A glutamine in the first turn of a helix marks the site studied here on thiamine pyrimidine synthase, a protein from Actinomycetota. The binder is a 65-residue minibinder. Every structure and every verdict on binding below is computed, not measured.

The target sequence is: MRTAAALFGASAMLVTAACGSDDNETSTGTGSGDDSAEAEAKPAELTFVISATAIGPKEDMVLAAAKQLGYFEEEGITLNIENADGSQASLQAIVSGSADISAAEAGVIAVAVNNGLPVVATGGVVQNFPWQIATTPDSDIESGKDLKGKKIGVISLASGSYPYSKAFVEASGLNPESDVEFLPVGTGAQALGALEGGQVDALGLYGQGYQVIENTGVEFKYLENPEFFDGIRSITFVVSQDTLKNNADAVGRFQRAFYKGLVFAAENPEATVQYGYDEFPQVLNGAAPESRLADDVKSMKRWLASALPLEGTLADWSDWGFITDEEWEATQNYLVKTAQLPEALPLKDVWSDSLLKSSNEFDKDAAIADAKAGYKG

The starting design, and first running best, is: MVSEEDKEEFLKLMDKVMNADLKTFDDADKKLTEFLKKLTPEEIWELSDYVPEESTPFVLRYAFK

The two are predicted to dock like this:
């Protein structure tokens, strides 16, 4: 009825319509909700560059699922995904502007910043520290203190497994220079052979390295990491400082779509891997998807355990990607302890959480419903 | 950009470091260090992409100098 319009006169602003009204503008009654409208008004084309040489059942497939499900399109983003041959190539692409976003280890990002590259971490991806000490299930070793007089297999003396394993031993109250021996044993079948053959009593590997072995039917007993390792973070999103300055809203919307994809992945790891095969058929190396799916789902679930909240439920979690000052301190202390960084950097030089509040404002129930509906390939 | 010759020499030196035990590591690492000191931080960054991811931090510690 229009004569109600007479009421408007007043003016109420109305105008709301104009000024406001419509809703649109609306501004005011809708002010807080209009972030979405602003986002919708600025379509963006973004290029994400994968920094790892091998694509697999990890953040790559979450990204694939989010893209295949249309989560980036919902945010007004046309997402291009490219692969670089390593972290240096990906960061060069970020700095040159040929790519907009990547994901990299905190240590790689910190070293880049220390060397003067204008990059910054903007959102966490992996919440858990990935290195573990493991033994055979039947071993008498139950904690780090039991490593006294034992041999620990590391990948090589030039790998992160060596300084990690030394830090583990030290944090367990032992002297890593005299209380244990470290032997280089490689990964995979070679590392397993050294453990089962008794050349070493324990291994220091990372989660995917163990998962590859476990896919063959082997079981490990994992030692709890000492408190020194609490709060250490690893993979984060990274952008150039220029991108953060000039395209922050699009980066925030990218992260929002990715975190929605994490909810999907947590509820349906199998569909996540299947969407990964659609986006990256090369990961199959010509194998039929059915022949790889079971093992890749196991690897995906292990990775998800490192990316998902340690406590609570997905329905309650609203702090995707946040890293506290204490966690950054723990992370940098570890990097310095393990000689990955010569000294801690000012936090503002490596990290910005300015986008994360808005990146957490997404519809979890929609992602859960999509996951329950399953793969739609 | 790193030359193909420097890449091949790096990979040879890195292979010796990665296969070293506690008795041979210091000598292998010393030879790698002497080679890397001839390079710029940018070149060392490029070379770090040719080693397994778990060894990237080991190579990058030379990019600080």
């Amino acid at each position: 009825m229009r004569t109600a319009a007479a009421l408007f006169g007043a003016s109420a602003m109305l105008v709301t319509a104009a000024c406001g009204s419509d809703d649109n503008e609306t501004s005011t009654g809708t002010g807080s909700g209009d972030d979405s409208a602003e986002a919708e008004a600025k379509p963006a084309e973004l290029t994400f560059v994968i920094s790892a040489t091998a694509i697999g059942p990890k953040e790559d497939m979450v990204l694939a699922a989010a893209k295949q499900l249309g989560y980036f399109e919902e945010e007004g983003i046309t997402l291009n995904i490219e692969n670089a041959d390593g972290s240096q190539a990906s960061l060069q692409a970020i700095v040159s502007g040929s790519a907009d976003i990547s994901a990299a280890e905190a240590g790689v990002i910190a070293v880049a910043v220390n060397n003067g590259l204008p990059v910054v971490a903007t959102g966490g991806v992996v919440q858990n520290f990935p290195w573990q000490i493991a033994t055979t299930p039947d071993s008498d070793i139950e904690s780090g203190k039991d490593l006294k007089g034992k041999k620990i297999g590391v990948i090589s003396l030039a790998s992160g497994s060596y300084p990690y394993s030394k830090a583990f031993v030290e944090a367990s109250g032992l002297n890593p220079e005299s209380d244990v021996e470290f032997l280089p044993v490689g990964t995979g079948a070679q590392a397993l052979g050294a453990l089962e053959g008794g050349q070493v009593d324990a291994l220091g590997l990372y989660g995917q390295g163990y998962q590859v072995i476990e896919n063959t039917g082997v079981e490990f007993k994992y030692l709890e990491n000492p408190e020194f390792f609490d709060g250490i973070r690893s993979i984060t999103f990274v952008v150039s400082q220029d991108t953060l300055k000039n395209n922050a809203d699009a980066v925030g919307r990218f992260q929002r779509a990715f975190y929605k994809g994490l909810v999907f992945a947590a509820e349906n790891p199998e569909a996540t891997v299947q969407y990964g095969y659609d986006e990256f058929p090369q990961v199959l190396n010509g194998a039929a998807p059915e022949s790889r799916l079971a093992d890749d789902v196991k690897s995906m679930k292990r990775w998800l355990a490192s990316a998902l909240p340690l406590e609570g439920t997905l329905a309650d979690w609203s702090d995707w990607g946040f890293i506290t000052d204490e966690e950054w301190e723990a992370t940098q202390n570890y990097l310095v302890k393990t000689a990955q960084l010569p000294e801690a950097l000012p936090l503002k030089d490596v990290w910005s959480d300015s986008l994360l509040k808005s990146s957490n404002e997404f519809d979890k129930d929609a992602a859960i419903a999509d996951a329950k509906a399953g793969y739609k390939g | 950009m790193v030359s193909e010759e420097d890449k091949e020499e790096f990979l040879k030196l890195m292979d010796k470091v990665m296969n070293a035990d506690l008795k041979t590591f210091d000598d292998a690492d010393k030879k790698l260090t002497e080679f890397l000191k001839k390079l710029t931080p940018e070149e060392i960054w490029e070379l770090s992409d040719y080693v397994p991811e778990e060894s990237t931090p080991f190579v990058l510690r030379y990019a600080f100098k």

Is binding predicted to be tighter or looser after D49P? Looser. Asp49, in the binder's third helix, hydrogen-bonds to the backbone of the target's Ser87, Gln88 and Ala89. A carboxylate suits the free NH groups at the start of a helix, whereas proline cannot bond to them and may distort its own helix. The mutant has no reliable docked structure and is dropped.

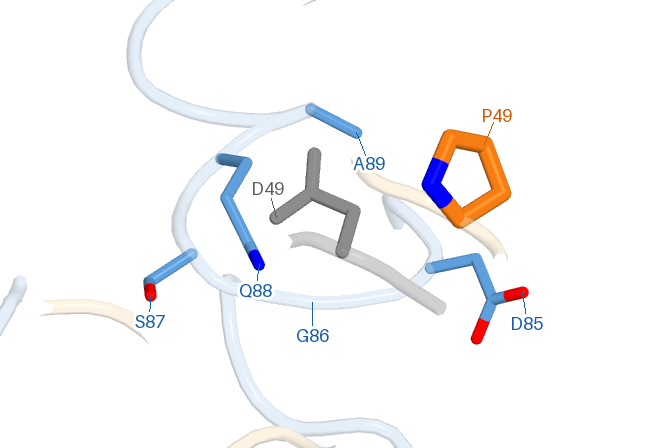
D49P beside the target's Ser87, Gln88 and Ala89, with the old side chain gray, the new one orange and target residues blue. Dashes in these pictures mark polar contacts in a single prediction; the text counts only contacts that most of the models share.

How would you describe the predicted impact of V17I+W45K+F64L? Strongly negative. The binder's Val17 only grazes the target, but Trp45 lies against the target's Gln88, Leu91, Val108, Val111 and Ala112, and Phe64 against its Val111, Gln340, Leu341 and Pro342. The mutant cannot be placed with confidence. Losing both rings from largely nonpolar surfaces is a plausible cause, though the mutations are not separated.

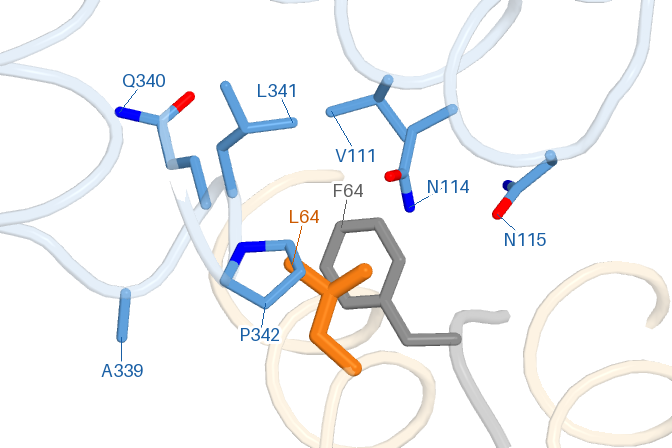
F64L near the target's Val111, Gln340, Leu341 and Pro342.

True or false: M14Y+L22V+F25T is predicted to bind less tightly than the running best. True, by a wide margin. The binder's Leu22, in a loop, and Phe25, in the second helix, both rest on the target's Leu157, while Met14 brushes its Ala158. Shorter, branched side chains may leave that leucine uncovered, but the mutant's placement is too uncertain to tell.

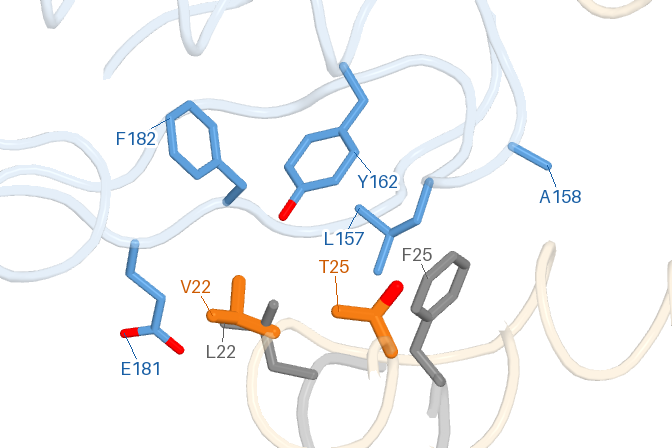
L22V+F25T around the target's Leu157 and Ala158.

In the prediction, does E46D+L60Y+F64S hurt or help binding? It hurts. The binder's Glu46 hardly reaches the target, while Leu60 and Phe64 share the target's Val111. Tyrosine may crowd that patch, and serine offers it little nonpolar surface. No dependable complex emerges to single out a cause.

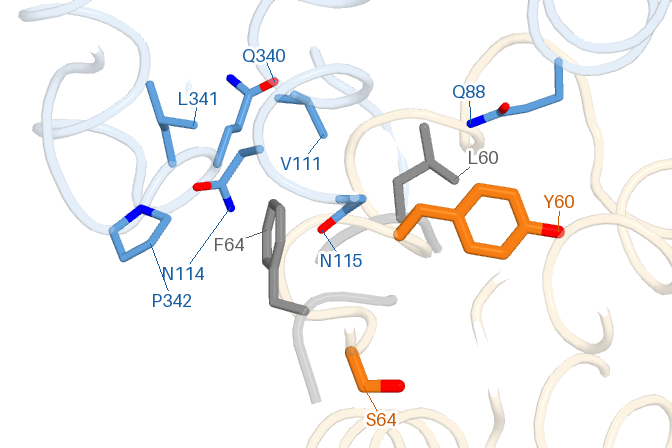
L60Y+F64S near the target's Val111 and Gln340 to Pro342.

Does M14F+M18D+L22E enhance, reduce or preserve predicted affinity? It enhances it. In the binder's first helix, Phe14 settles on the target's Ala158, which methionine only skimmed, and Asp18 turns a glancing contact with the target's Ser156 into a hydrogen bond. Position 22 moves from the target's Leu157 to its Phe182. The binder's Ala63 and Lys65 also engage the target's Asn115. The mutations share the credit, and this mutant becomes the running best.

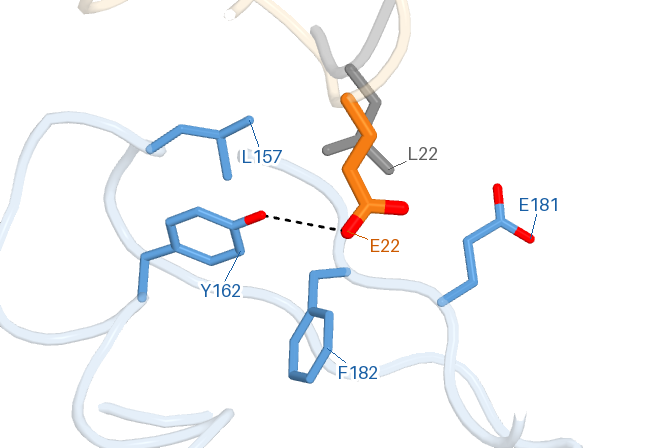
L22E near the target's Leu157 and Phe182.

Is predicted binding lost with D15P+D49P+S55N? Yes, it declines sharply, and no trustworthy docking remains. The binder's Asp15 has no lasting target contact, but Asp49 caps the target's helix and Ser55 hydrogen-bonds to the backbone of its Ala158. D49P is already unfavorable alone, and another proline within a helix may compound the damage.

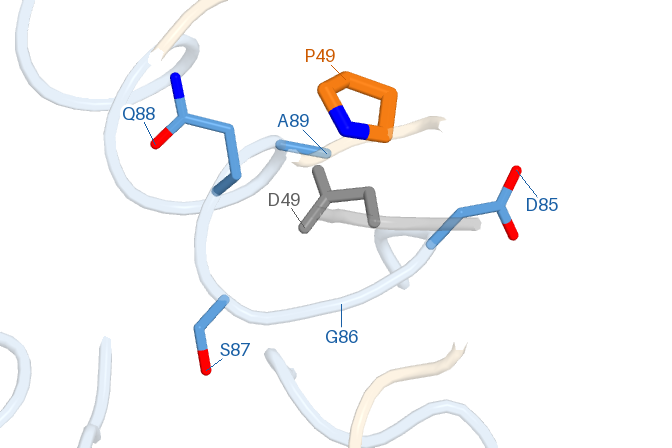
D49P beside the target's Asp85 to Ala89.

Tighter or looser modelled binding after S55M? Much looser. In the binder's fourth helix, methionine leans on the target's Ala158 and Ser159 but cannot replace serine's hydrogen bond to the Ala158 backbone. The binder's Asp49 also loses touch with the target's Asp85, and Lys65 with its Asn115. A small hydroxyl seems worth more here than added bulk.

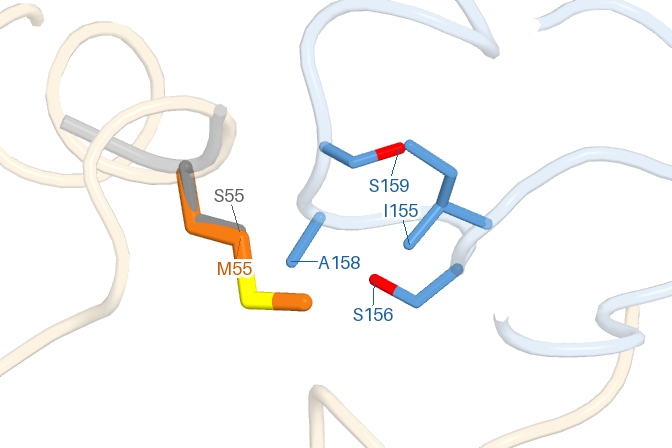
S55M beside the target's Ala158 and Ser159.

What impact is E53R expected to have on binding? A large negative one. The binder's Glu53, also in the fourth helix, sits against the target's Ala52 and hydrogen-bonds to the backbone of its Thr53. Arginine loses the bond and scarcely meets Ala52. The loop probably offers an NH group, which a carboxylate can pair with and arginine's side chain cannot.

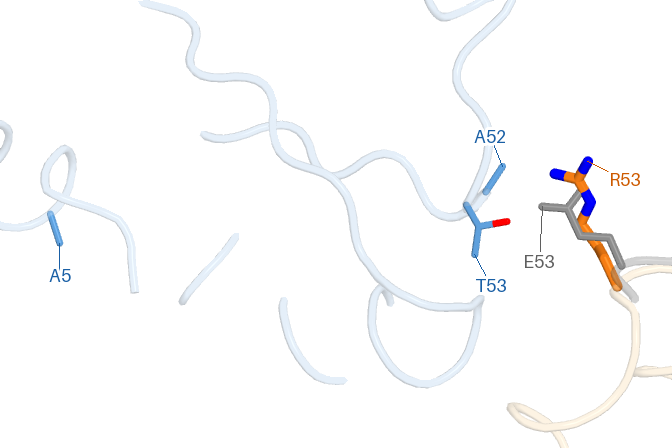
E53R by the target's Ala52 and Thr53.

True or false: D15E+W45Y+K65D is predicted to bind less tightly than the running best. True. The binder's Tyr45 hydrogen-bonds to the target's Asn115 and to the backbone of Val111 and Ala112, but gives up tryptophan's packing on Leu91, Val108, Val111 and Ala112. The binder's position 15 stays out of contact, and both Asp65 and Ala63 let go of Asn115. The new bonds apparently cannot repay the combined losses.

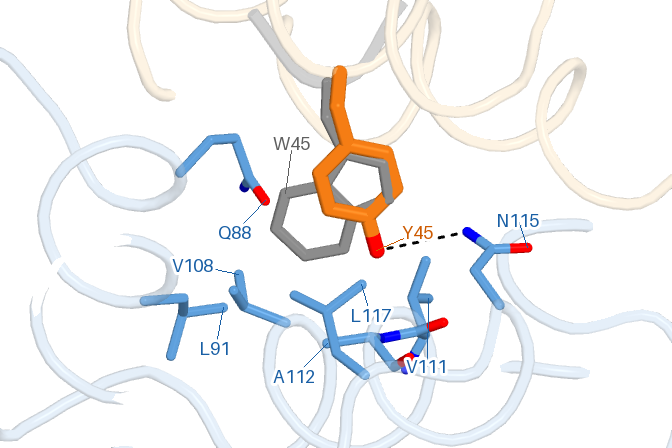
W45Y among the target's Gln88, Leu91, Val108, Val111, Ala112 and Asn115.

Say whether F58R hurts or helps predicted binding. It hurts. The binder's Phe58 covers the target's Ala158, which arginine only brushes, and a methyl group likely prefers a ring to a charged neighbor. The binder's Val17, Asp18 and Phe25 gain contacts, but Asp49 loses part of its hold, including the bond to the target's Ser87.

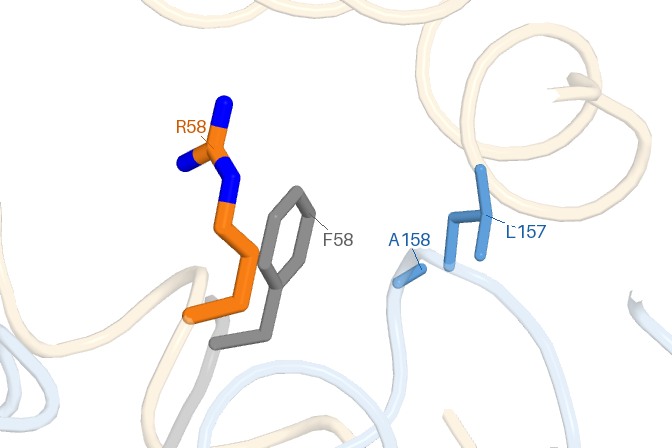
F58R near the target's Leu157 and Ala158.

Categorise A63T by its predicted effect: affinity-enhancing, affinity-reducing or affinity-neutral. Strongly affinity-enhancing. Late in the binder's fourth helix, Ala63 bonds to the target's Asn115 through its backbone alone. Threonine keeps that hydrogen bond and adds one from its hydroxyl, a natural partner for an amide, which probably explains the gain. This mutant is now the running best.

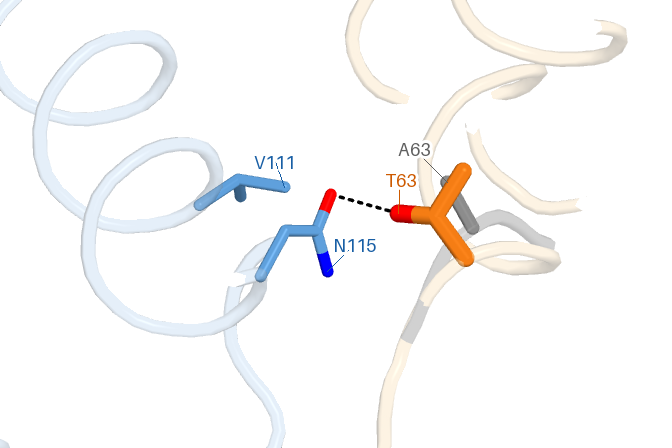
A63T near the target's Val111 and Asn115.

Is binding expected to be lost with E46Y+E54D+P57L? No, it is gained. The binder's Asp54 keeps a backbone bond with the target's Gly160, trading glutamate's packing on Ile155 and Ser159 for contact with Trp131 and a hydrogen bond to Ser159. The binder's Leu57 retains proline's contact with the target's Gln340 and also reaches Gly107 and Val108. Tyr46, like the binder's old glutamate, remains peripheral. Their separate shares are unknown, and all three are carried forward.

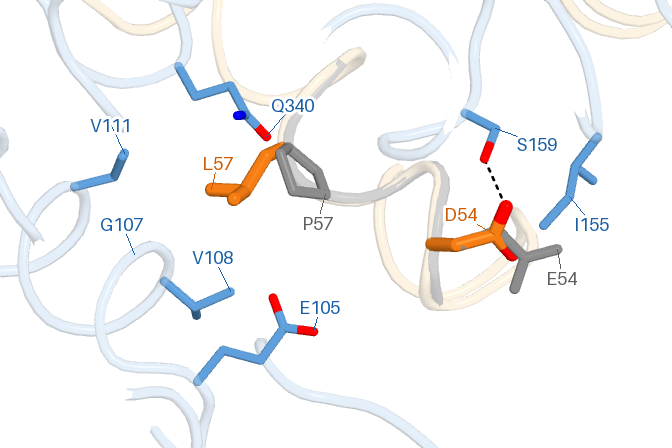
E54D+P57L near the target's Gly107, Val108, Ser159 and Gln340.

Tighter or looser predicted binding after D18E? Neither, really. The longer binder side chain loses the hydrogen bond to the target's Ser156, only skimming it and Pro184, while the binder's Lys65 picks up the target's Asn114. Either the bond matters little or the changes offset each other. The running best keeps Asp18.

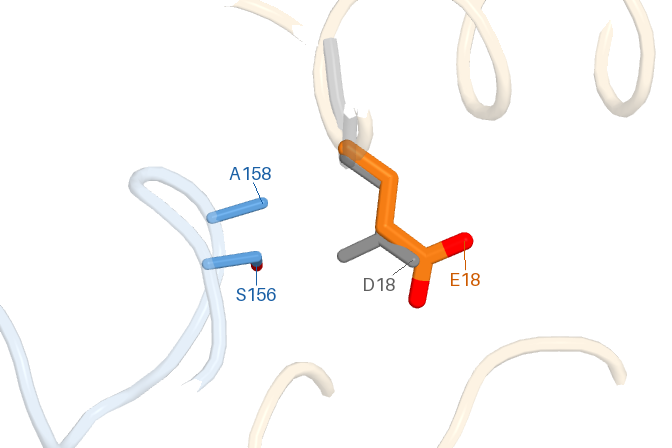
D18E beside the target's Ser156 and Ala158.

How would you describe the computed impact of D18E+E22L+D54G? Negative. The binder's Glu18 again misses the bond to the target's Ser156, and Leu22 returns from the target's Phe182 to Leu157. The binder's Gly54 keeps its backbone bond but has no side chain for the target's Trp131 or Ser159. Since D18E alone is about neutral, suspicion falls on the other two mutations.

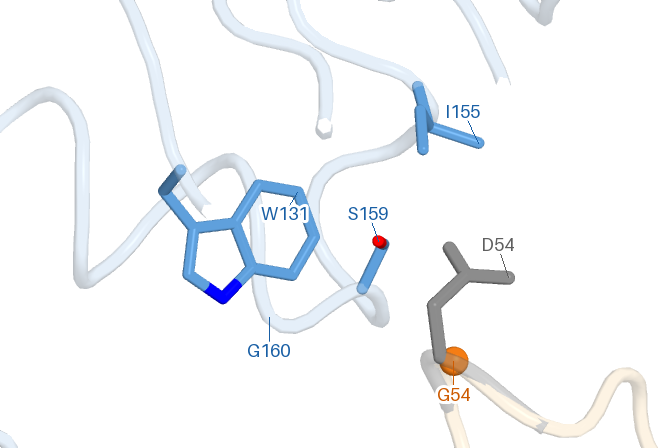
D54G by the target's Trp131, Ser159 and Gly160.

True or false: D18V+E22L+T63Q is predicted to bind less tightly than the running best. True. The binder's Val18 cannot hydrogen-bond to the target's Ser156, and Leu22 again trades Phe182 for Leu157. The binder's Gln63 bonds to the target's Asn115 by its side chain, but its backbone bond goes, as do Trp45's bond to Asn115 and Phe64's contacts with the target's Gln340 and Leu341. The longer glutamine may displace this end of the binder, though it is not tested alone.

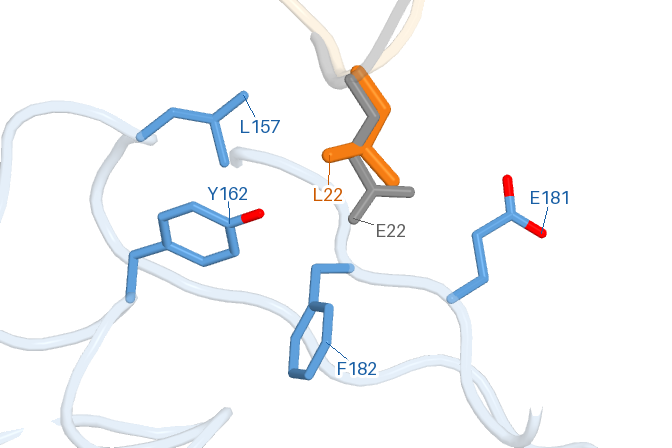
E22L near the target's Leu157 and Phe182.

The best design overall carries M14F+M18D+L22E+E46Y+E54D+P57L+A63T. It has a confidently modelled interface and is predicted to bind far better than the start.

Its sequence is: MVSEEDKEEFLKLFDKVDNADEKTFDDADKKLTEFLKKLTPEEIWYLSDYVPEDSTLFVLRYTFK

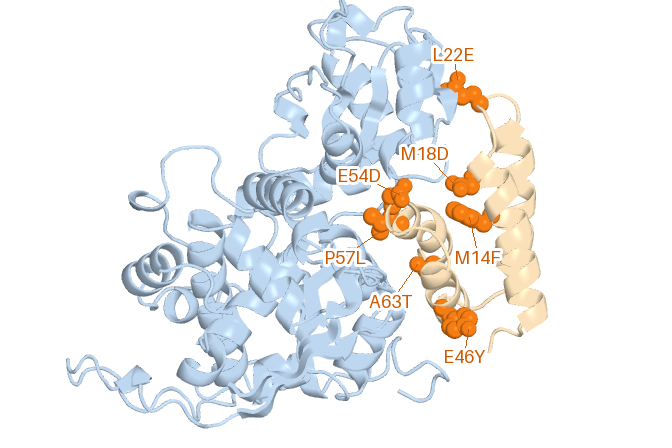
The final complex, with the target pale blue, the binder pale orange and side chains that differ from the start as orange spheres.

The predictions favor a binder that pairs well-placed polar groups with nonpolar cover. Single mutations support Asp49 at the target's helix start, Glu53 by its Ala52 and Thr53, Ser55 and Phe58 at its Ala158, and Thr63 at its Asn115. Combined mutations suggest keeping the binder's Trp45, Leu57, Leu60 and Phe64 over the target's patch around Val108, Val111 and Gln340. They also favor Phe14 and Phe25 over the target's Ala158 and Leu157, Glu22 by its Phe182, and Asp54 by its Ser159. Binder position 18 accepts either acid.

The predictions disfavor proline at binder position 49, methionine at 55 and arginine at 53 or 58. Less certainly, they also disfavor shrinking the binder's aromatic side chains or returning to leucine at 22.